# Side-chain replacements in a minibinder against an ABM domain-containing protein

A phenylalanine on a helix of the target, an ABM domain-containing protein, lies at the heart of the site. Charged helical residues and a stretch of strand surround it. A 66-residue minibinder lays its second helix across this surface, with support from its N-terminus and third helix.

Target sequence: MTTGTTTTVELTRFKVPADRADELLQARPAMIADFRADREGFLDAQLIRVDDETWLDVVWWRSSEDFAASREKGANLPGIKAFFAPIAELVSAEEGVTSDHIPGREISPPPVR

Starting binder: MFKDLVEKVAKELRATLPNSSESDLRAYRVGLAVIAAGYSLRGKTREQAEKKLREDMEPYIAFGRR

Structure prediction before any mutation:
Amino acid sequence: MTTGTTTTVELTRFKVPADRADELLQARPAMIADFRADREGFLDAQLIRVDDETWLDVVWWRSSEDFAASREKGANLPGIKAFFAPIAELVSAEEGVTSDHIPGREISPPPVR
Amino acid sequence: MFKDLVEKVAKELRATLPNSSESDLRAYRVGLAVIAAGYSLRGKTREQAEKKLREDMEPYIAFGRR
Repeated sequence: MTTGTTTTVELTRFKVPADRADELLQARPAMIADFRADREGFLDAQLIRVDDETWLDVVWWRSSEDFAASREKGANLPGIKAFFAPIAELVSAEEGVTSDHIPGREISPPPVR
Repeated sequence: MFKDLVEKVAKELRATLPNSSESDLRAYRVGLAVIAAGYSLRGKTREQAEKKLREDMEPYIAFGRR
């Protein structure tokens, strides 16, 4: 069990028409590059497809304040704009804090000779 | 999330940017929604959210008029 480390977690659920799913995915690398460059406190992100048109973006932040500052910037950069363009609707927005991390499996490559 | 506020402001922004691409206008609308969602999560009032949204749309309006 990892102790003493918590992060802020963004949970943003949104709708994308199914025929624009590839556009969304193709825009993701540039959006992440813009986050890496411009969003202080950005740690990591995982984009999840829940069903044909529903997506969940899980984003880890150093702090709630860093997350809030990112939200205030909106669609300020080209990669972020490209990622937002296929989104039809923001369904929900939530903020959480990690509590613990208990790994289910060890993920290690086999030892080399 | 102030969804009705976002729709109102986005409609006004679209009306002031008749030459913007649909792609840009959709991105701007989502950007406004993201800002509003952030204010809602932080317990801001509707009036505070509207002020922020209108401040953030001013640069787009200036560019669109050029």

All structures and effects on binding described here are predicted by computation, and none is measured in a laboratory. Each variant is built on the running best and compared with it.

## Helix 2 across the site

Val34Leu and Arg42Ala, made together in helix 2, seem to hurt predicted binding severely. Binder Val34 sits against target Arg71 and Phe84, whereas leucine leaves Arg71 and reaches target Leu90. Binder Arg42 hydrogen-bonds to target Ser64 and rests on Ala68, and alanine keeps no stable contact.

The losses spread to the bond from binder Lys3 to the target Leu90 backbone, the salt bridge from binder Asp24 to target Lys81, and the contact of binder Leu41 with target Phe67. The helix may be seated less well, but either replacement could be responsible. The starting design remains the running best.

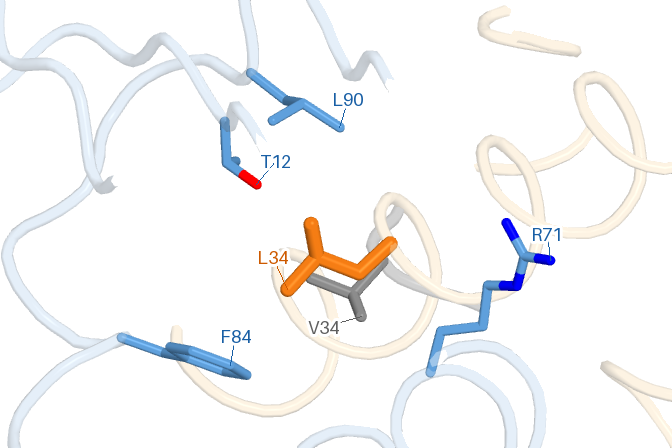
Val34Leu is shown with the old side chain in gray, the new one in orange, and target Thr12, Arg71, Phe84 and Leu90 in blue. Dashes in these pictures mark polar contacts in a single prediction; the description keeps to bonds found in a majority of the models.

The binder bearing Arg26Asn and Ile35Val outperforms the running best in the predictions. Binder Arg26 hydrogen-bonds to the target backbone at Ala85, Pro86 and Ile87, but brings its positive charge close to target Arg20. Neutral asparagine keeps the bonds to Ala85 and Ile87 without that repulsion. At binder position 35, valine stays against target Glu72 and no longer reaches Gly74.

Charge relief and a better steric fit may each contribute, although binder Asp24 loses its salt bridge to target Lys81. Both replacements are carried forward.

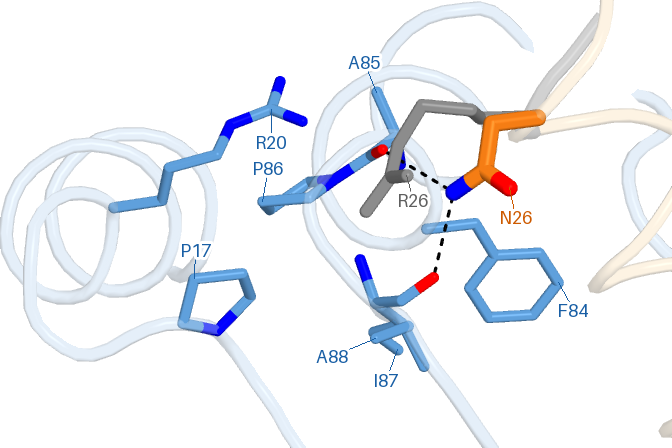
Arg26Asn is shown with target Arg20 and the segment from Phe84 to Ala88.

## Around target Lys81 and Phe84

The Ala27Gly variant's predicted affinity for the target is maintained. Binder Ala27, in helix 2, rests against target Lys81, while glycine only grazes that residue and Ala75, Phe84 and Ala85. Binder Asp24 regains its salt bridge and binder Tyr60 meets target Ala75, but binder Lys3 loses its bond to the target Val91 backbone. The methyl group appears dispensable, and the running best is unchanged.

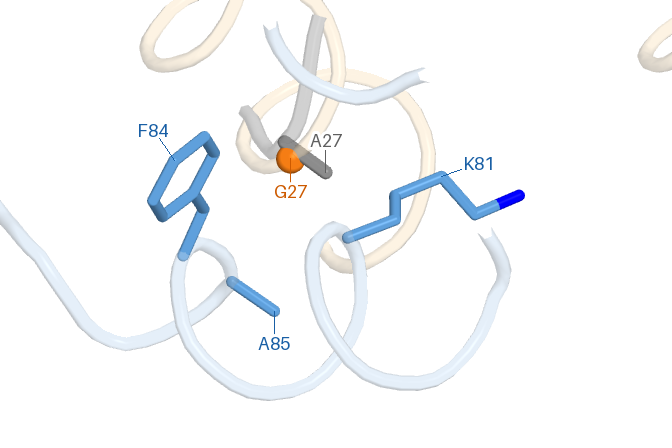
Ala27Gly is shown beside target Lys81, Phe84 and Ala85.

With Phe63Asp present, the binder's hold on the target is expected to tighten. Binder Phe63, in helix 3, has no lasting target contact, whereas aspartate forms a salt bridge with target Lys81. Binder Asp24 also pairs with that lysine again and binder Tyr60 settles against target Ala75, while binder Lys3 loses its bond to the target Val91 backbone.

A carboxylate plausibly suits this positively charged neighborhood better than an aromatic ring, although the gain could also come from how helix 3 sits. Asp63 joins Asn26 and Val35 in the running best.

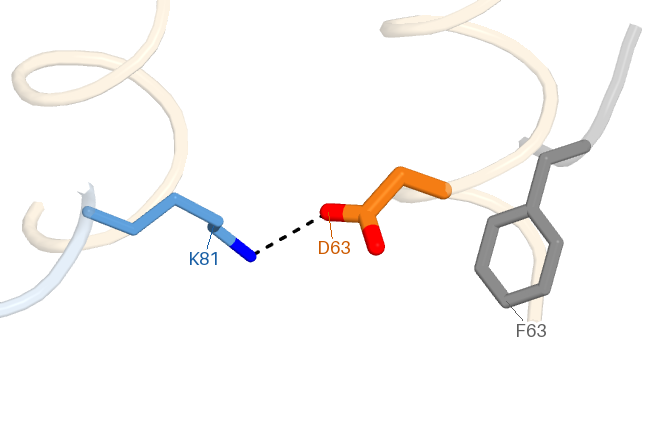
Phe63Asp is shown near target Lys81, with the old binder laid onto the new pose.

Gly31Leu seems to hurt modelled binding severely. Binder Gly31 lies where helix 2 skims target Gly74, Ala75 and Phe84. The leucine variant cannot be placed reliably on the target, so its contacts are unknown. The likely cause is a lack of room for a bulky side chain where the chains pass so closely. Glycine stays.

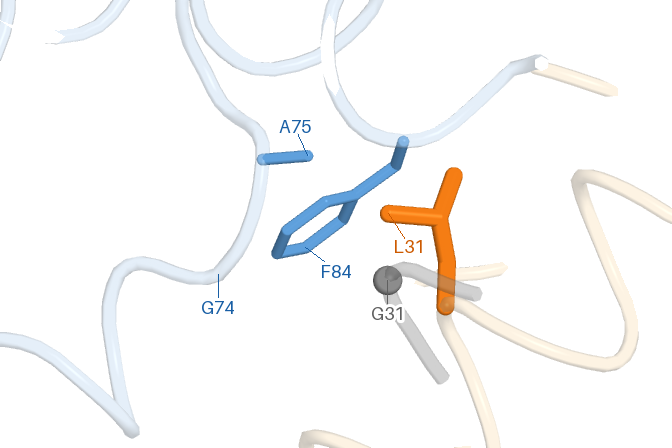
Gly31Leu is shown with target Gly74, Ala75 and Phe84.

## Along the target helix bearing Arg71 and Glu72

The binder bearing Leu41Phe and Arg42Lys is predicted to underperform the running best. Near the end of helix 2, binder Leu41 spans target Phe67 in the helix and Ala93 and Glu94 in the strand. Phenylalanine keeps to the strand, adding Glu95 but losing Phe67. Lysine at binder position 42 only brushes target Arg71, giving up the arginine's hydrogen bond to Ser64 and contact with Ala68.

Binder Tyr28, Val34 and Val35 also lose packing, and target Glu72 gains a salt bridge with binder Lys52 but comes near the like charge of binder Asp56. Keeping a hydrophobic residue and a positive one is apparently not enough, though their separate effects are unresolved. Neither replacement is kept.

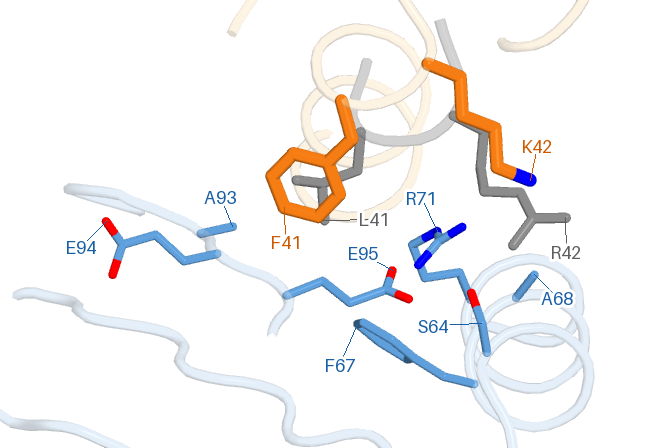
Leu41Phe and Arg42Lys are shown with target Ser64, Phe67, Ala68, Arg71 and Ala93 to Glu95.

The Val34Ser variant's computed affinity is about the same as that of the running best. The binder's valine lies against target Arg71 and Phe84, and serine exchanges that packing for a hydrogen bond to Arg71. The polar interaction may offset the lost nonpolar surface. Val34 is retained.

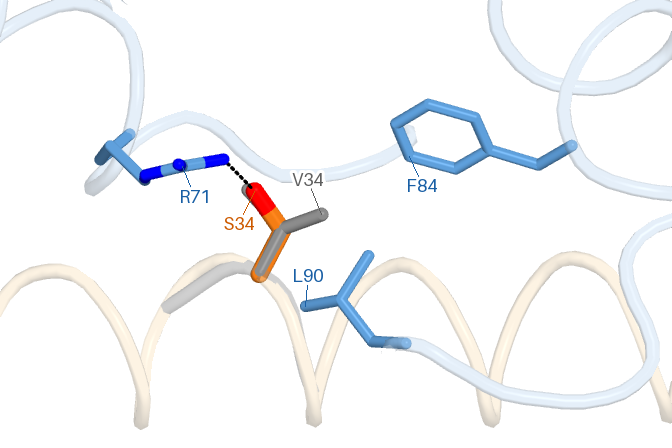
Val34Ser is shown with target Arg71, Phe84 and Leu90.

With Val35Glu in place, the binder's grip is predicted to hold. Binder Val35 touches target Glu72, and glutamate lies along both Glu72 and Gly74. Binder Lys52 loses its packing and backbone hydrogen bond with target Glu72, and binder Leu41 leaves target Ala93. The contacts do not explain why these losses are tolerated. The running best keeps valine.

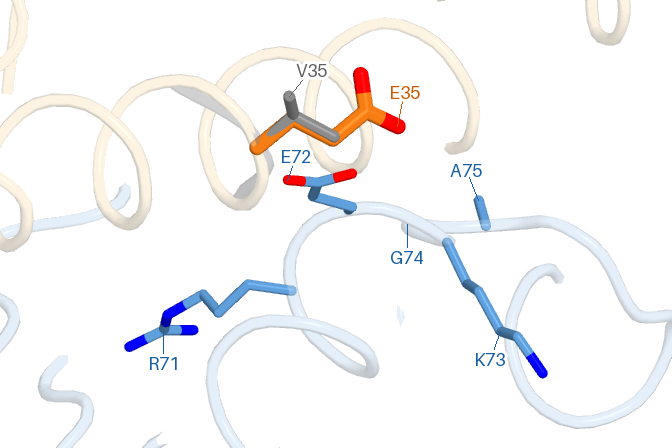
Val35Glu is shown beside target residues Arg71 to Ala75.

## The edges of the interface

Ser23Asp seems not to matter for predicted binding. Binder Ser23, near the start of helix 2, makes only glancing contact with target Ala85. Aspartate sits more firmly there and forms a salt bridge with target Arg20, but also approaches the negative charge of target Glu23. Attraction and repulsion probably cancel, and the replacement is not carried forward.

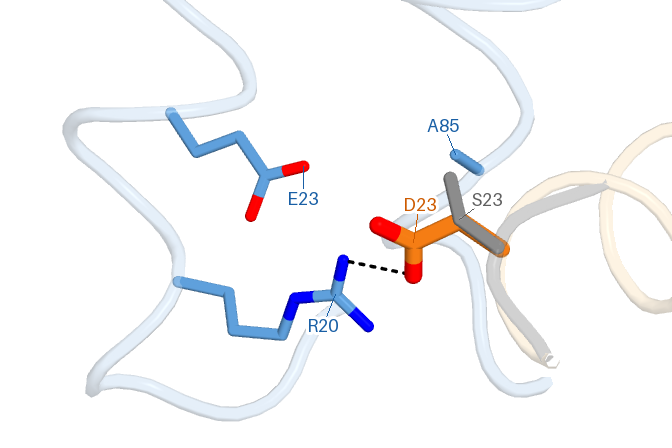
Ser23Asp is shown with target Arg20, Glu23 and Ala85.

The binder bearing Met1Ala and Tyr39His falls far below the running best in the predictions. Binder Met1 lies along the target strand at Leu90, Val91 and Ser92, and binder Tyr39, in helix 2, leans on target Glu72. Neither new residue keeps a stable contact. Binder Arg42 also leaves target Ala68, and binder Lys52 loses its bond to the Glu72 backbone.

Lost packing in separate parts of the site probably accounts for the large drop, but the share of each replacement is unknown. Met1 and Tyr39 stay.

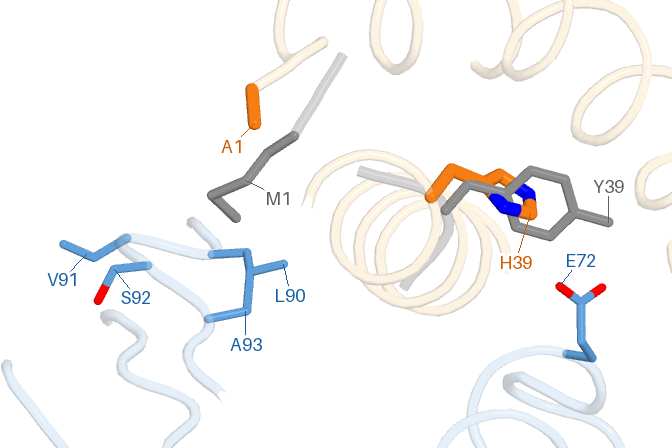
Met1Ala and Tyr39His are shown with target Glu72 and Leu90 to Ala93.

The Asp24Ile variant's modelled affinity is maintained. Binder Asp24, early in helix 2, forms a salt bridge with target Lys81, and isoleucine instead makes nonpolar contact with that lysine. Binder Ala27 gains target Ala85, while binder Val34 trades target Arg71 for Leu90. Lysine offers a hydrocarbon stem as well as a charge, which may let it accept either partner. Asp24 remains.

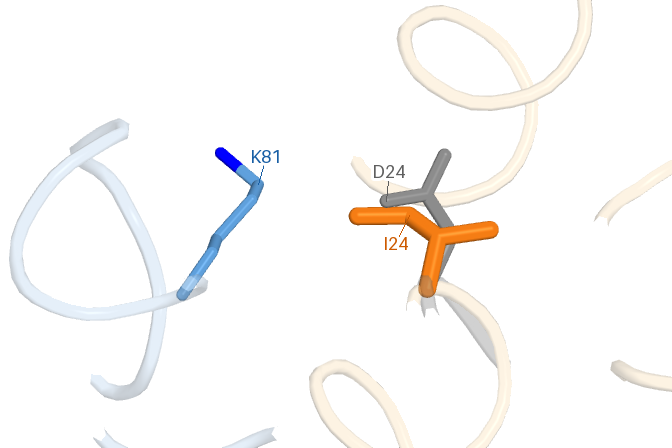
Asp24Ile is shown beside target Lys81.

## The central face of helix 2 and its surroundings

With Asp24Gln and Val30Met both present, the binder's hold is expected to stay about the same. Glutamine makes no lasting target contact, while methionine covers target Phe84 and Ile87 as binder Val30 does. Binder Asp63 loses its salt bridge to target Lys81, and binder Arg29 its bond to the target Ile87 backbone. In exchange, binder Ser23 hydrogen-bonds to target Arg20, binder Ala27 meets target Ala85, and binder Val34 trades target Arg71 for Gly74.

Charge pairing with Lys81 thus appears replaceable, at least when other contacts form. Neither replacement is adopted.

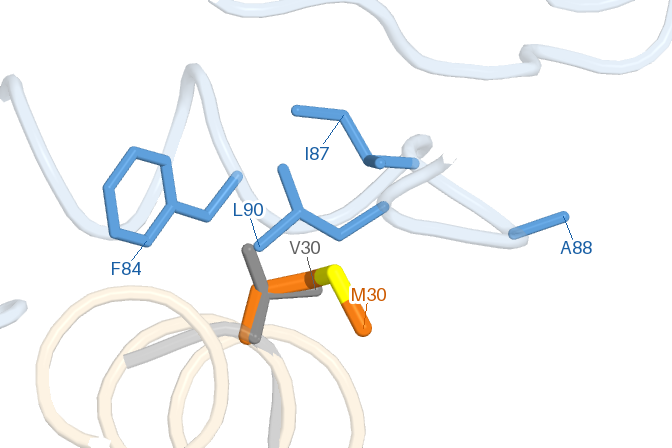
Val30Met is shown with target Phe84, Ile87, Ala88 and Leu90.

Gly31His seems to hurt computed binding. Histidine presses against target Gly74, Ala75 and Phe84, which glycine only skims, and hydrogen-bonds to the Ala75 backbone. However, binder Val35, Tyr60 and Asp63 lose interactions with target Glu72, Ala75 and Lys81, respectively. Together with the leucine result, this suggests that bulk at position 31 displaces other parts of the binder. Glycine is retained.

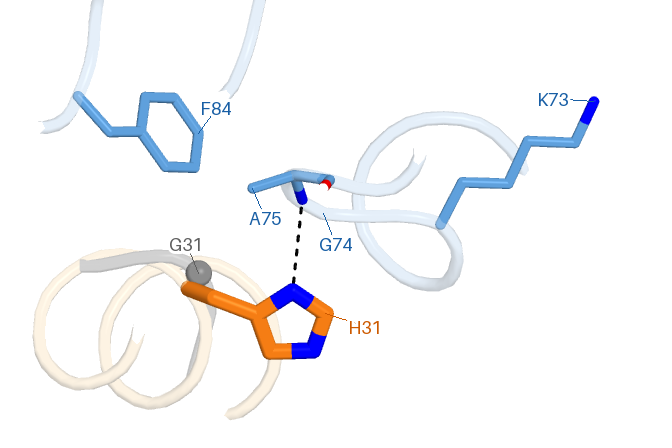
Gly31His is shown with target Lys73, Gly74, Ala75 and Phe84.

The binder bearing Ala15Lys and Ala27Gly is predicted to perform like the running best. Binder position 15, in helix 1, has no stable target contact with either side chain. Gly27 again reduces the alanine's packing against target Lys81 to a light touch, while binder Tyr28 gains a hydrogen bond to that lysine. The result agrees with Ala27Gly alone, and the running best is unchanged.

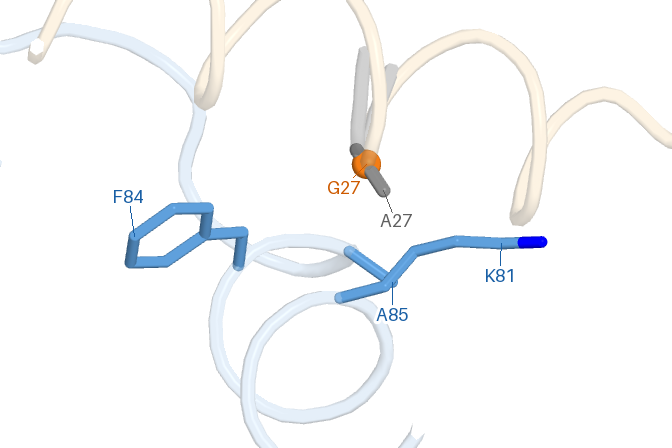
Ala27Gly is shown with target Lys81, Phe84 and Ala85.

The Val35Ile variant's predicted affinity decreases. Restoring the starting residue extends contact from target Glu72 to Gly74, and binder Lys52 exchanges its bond to the Glu72 backbone for a salt bridge. This variant isolates position 35 and suggests that valine contributes to the earlier paired gain.

Glutamate also reaches Gly74 and loses that backbone bond without penalty, so these contacts do not explain the decline. Isoleucine's larger branched shape may simply fit less well. Val35 stays.

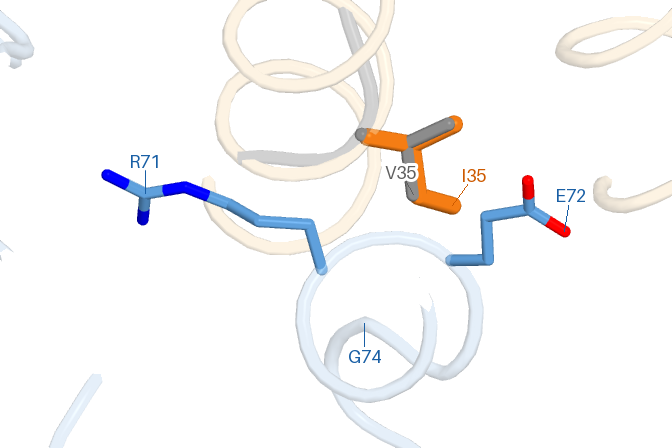
Val35Ile is shown with target Arg71, Glu72 and Gly74.

With Val34Glu present, the modelled hold on the target is essentially unchanged. Glutamate preserves the valine's packing against target Arg71 and Phe84 and adds a salt bridge with Arg71, but lies near the like charge of target Glu10. Binder Leu41 loses target Phe67, and binder Lys52 its bond to the target Glu72 backbone. Gains and losses appear to balance, and valine is kept.

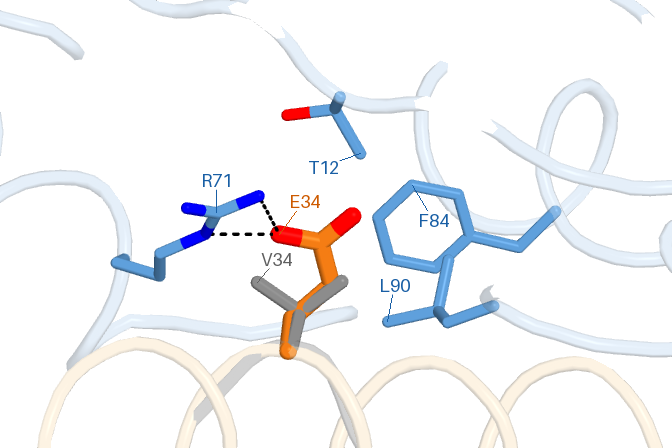
Val34Glu is shown with target Thr12, Arg71, Phe84 and Leu90.

## The whole interface

The best design overall carries Arg26Asn, Ile35Val and Phe63Asp. It is predicted to bind far better than the starting design, and its interface is modelled with confidence.

Final binder: MFKDLVEKVAKELRATLPNSSESDLNAYRVGLAVVAAGYSLRGKTREQAEKKLREDMEPYIADGRR

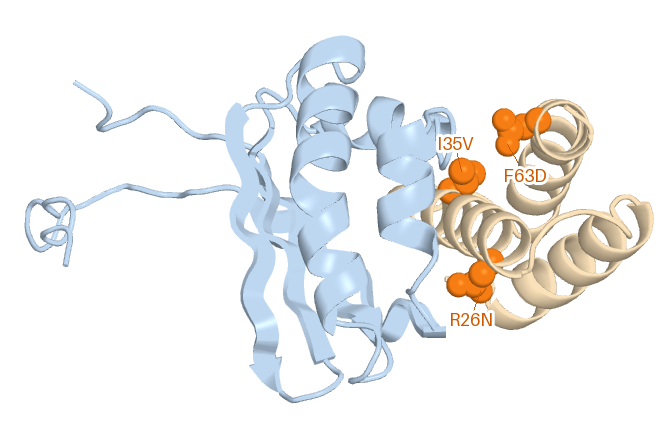
The final complex is shown with the target in pale blue, the binder in pale orange, and the side chains that differ from the start as orange spheres.

The predictions favor a binder helix that lies close over target Phe84, with nonpolar packing from position 30 and glycine at 31, where leucine and histidine should be avoided. They prefer valine to isoleucine at binder position 35, though glutamate is tolerated, and aspartate to phenylalanine at 63, near target Lys81. Neutral binder Asn26 bonds to the target backbone without repelling target Arg20, although its benefit is not tested alone.

Toward the edges, the predictions favor keeping binder Met1 on the target strand, Tyr39 against target Glu72, Leu41 between helix and strand, and Arg42 bonded to target Ser64. That evidence comes from paired replacements, and it argues against changes that give up these contacts. Binder positions 23, 24, 27 and 34 are more permissive, and the salt bridges introduced at 23 and 34, each beside a like charge on the target, bring no predicted gain.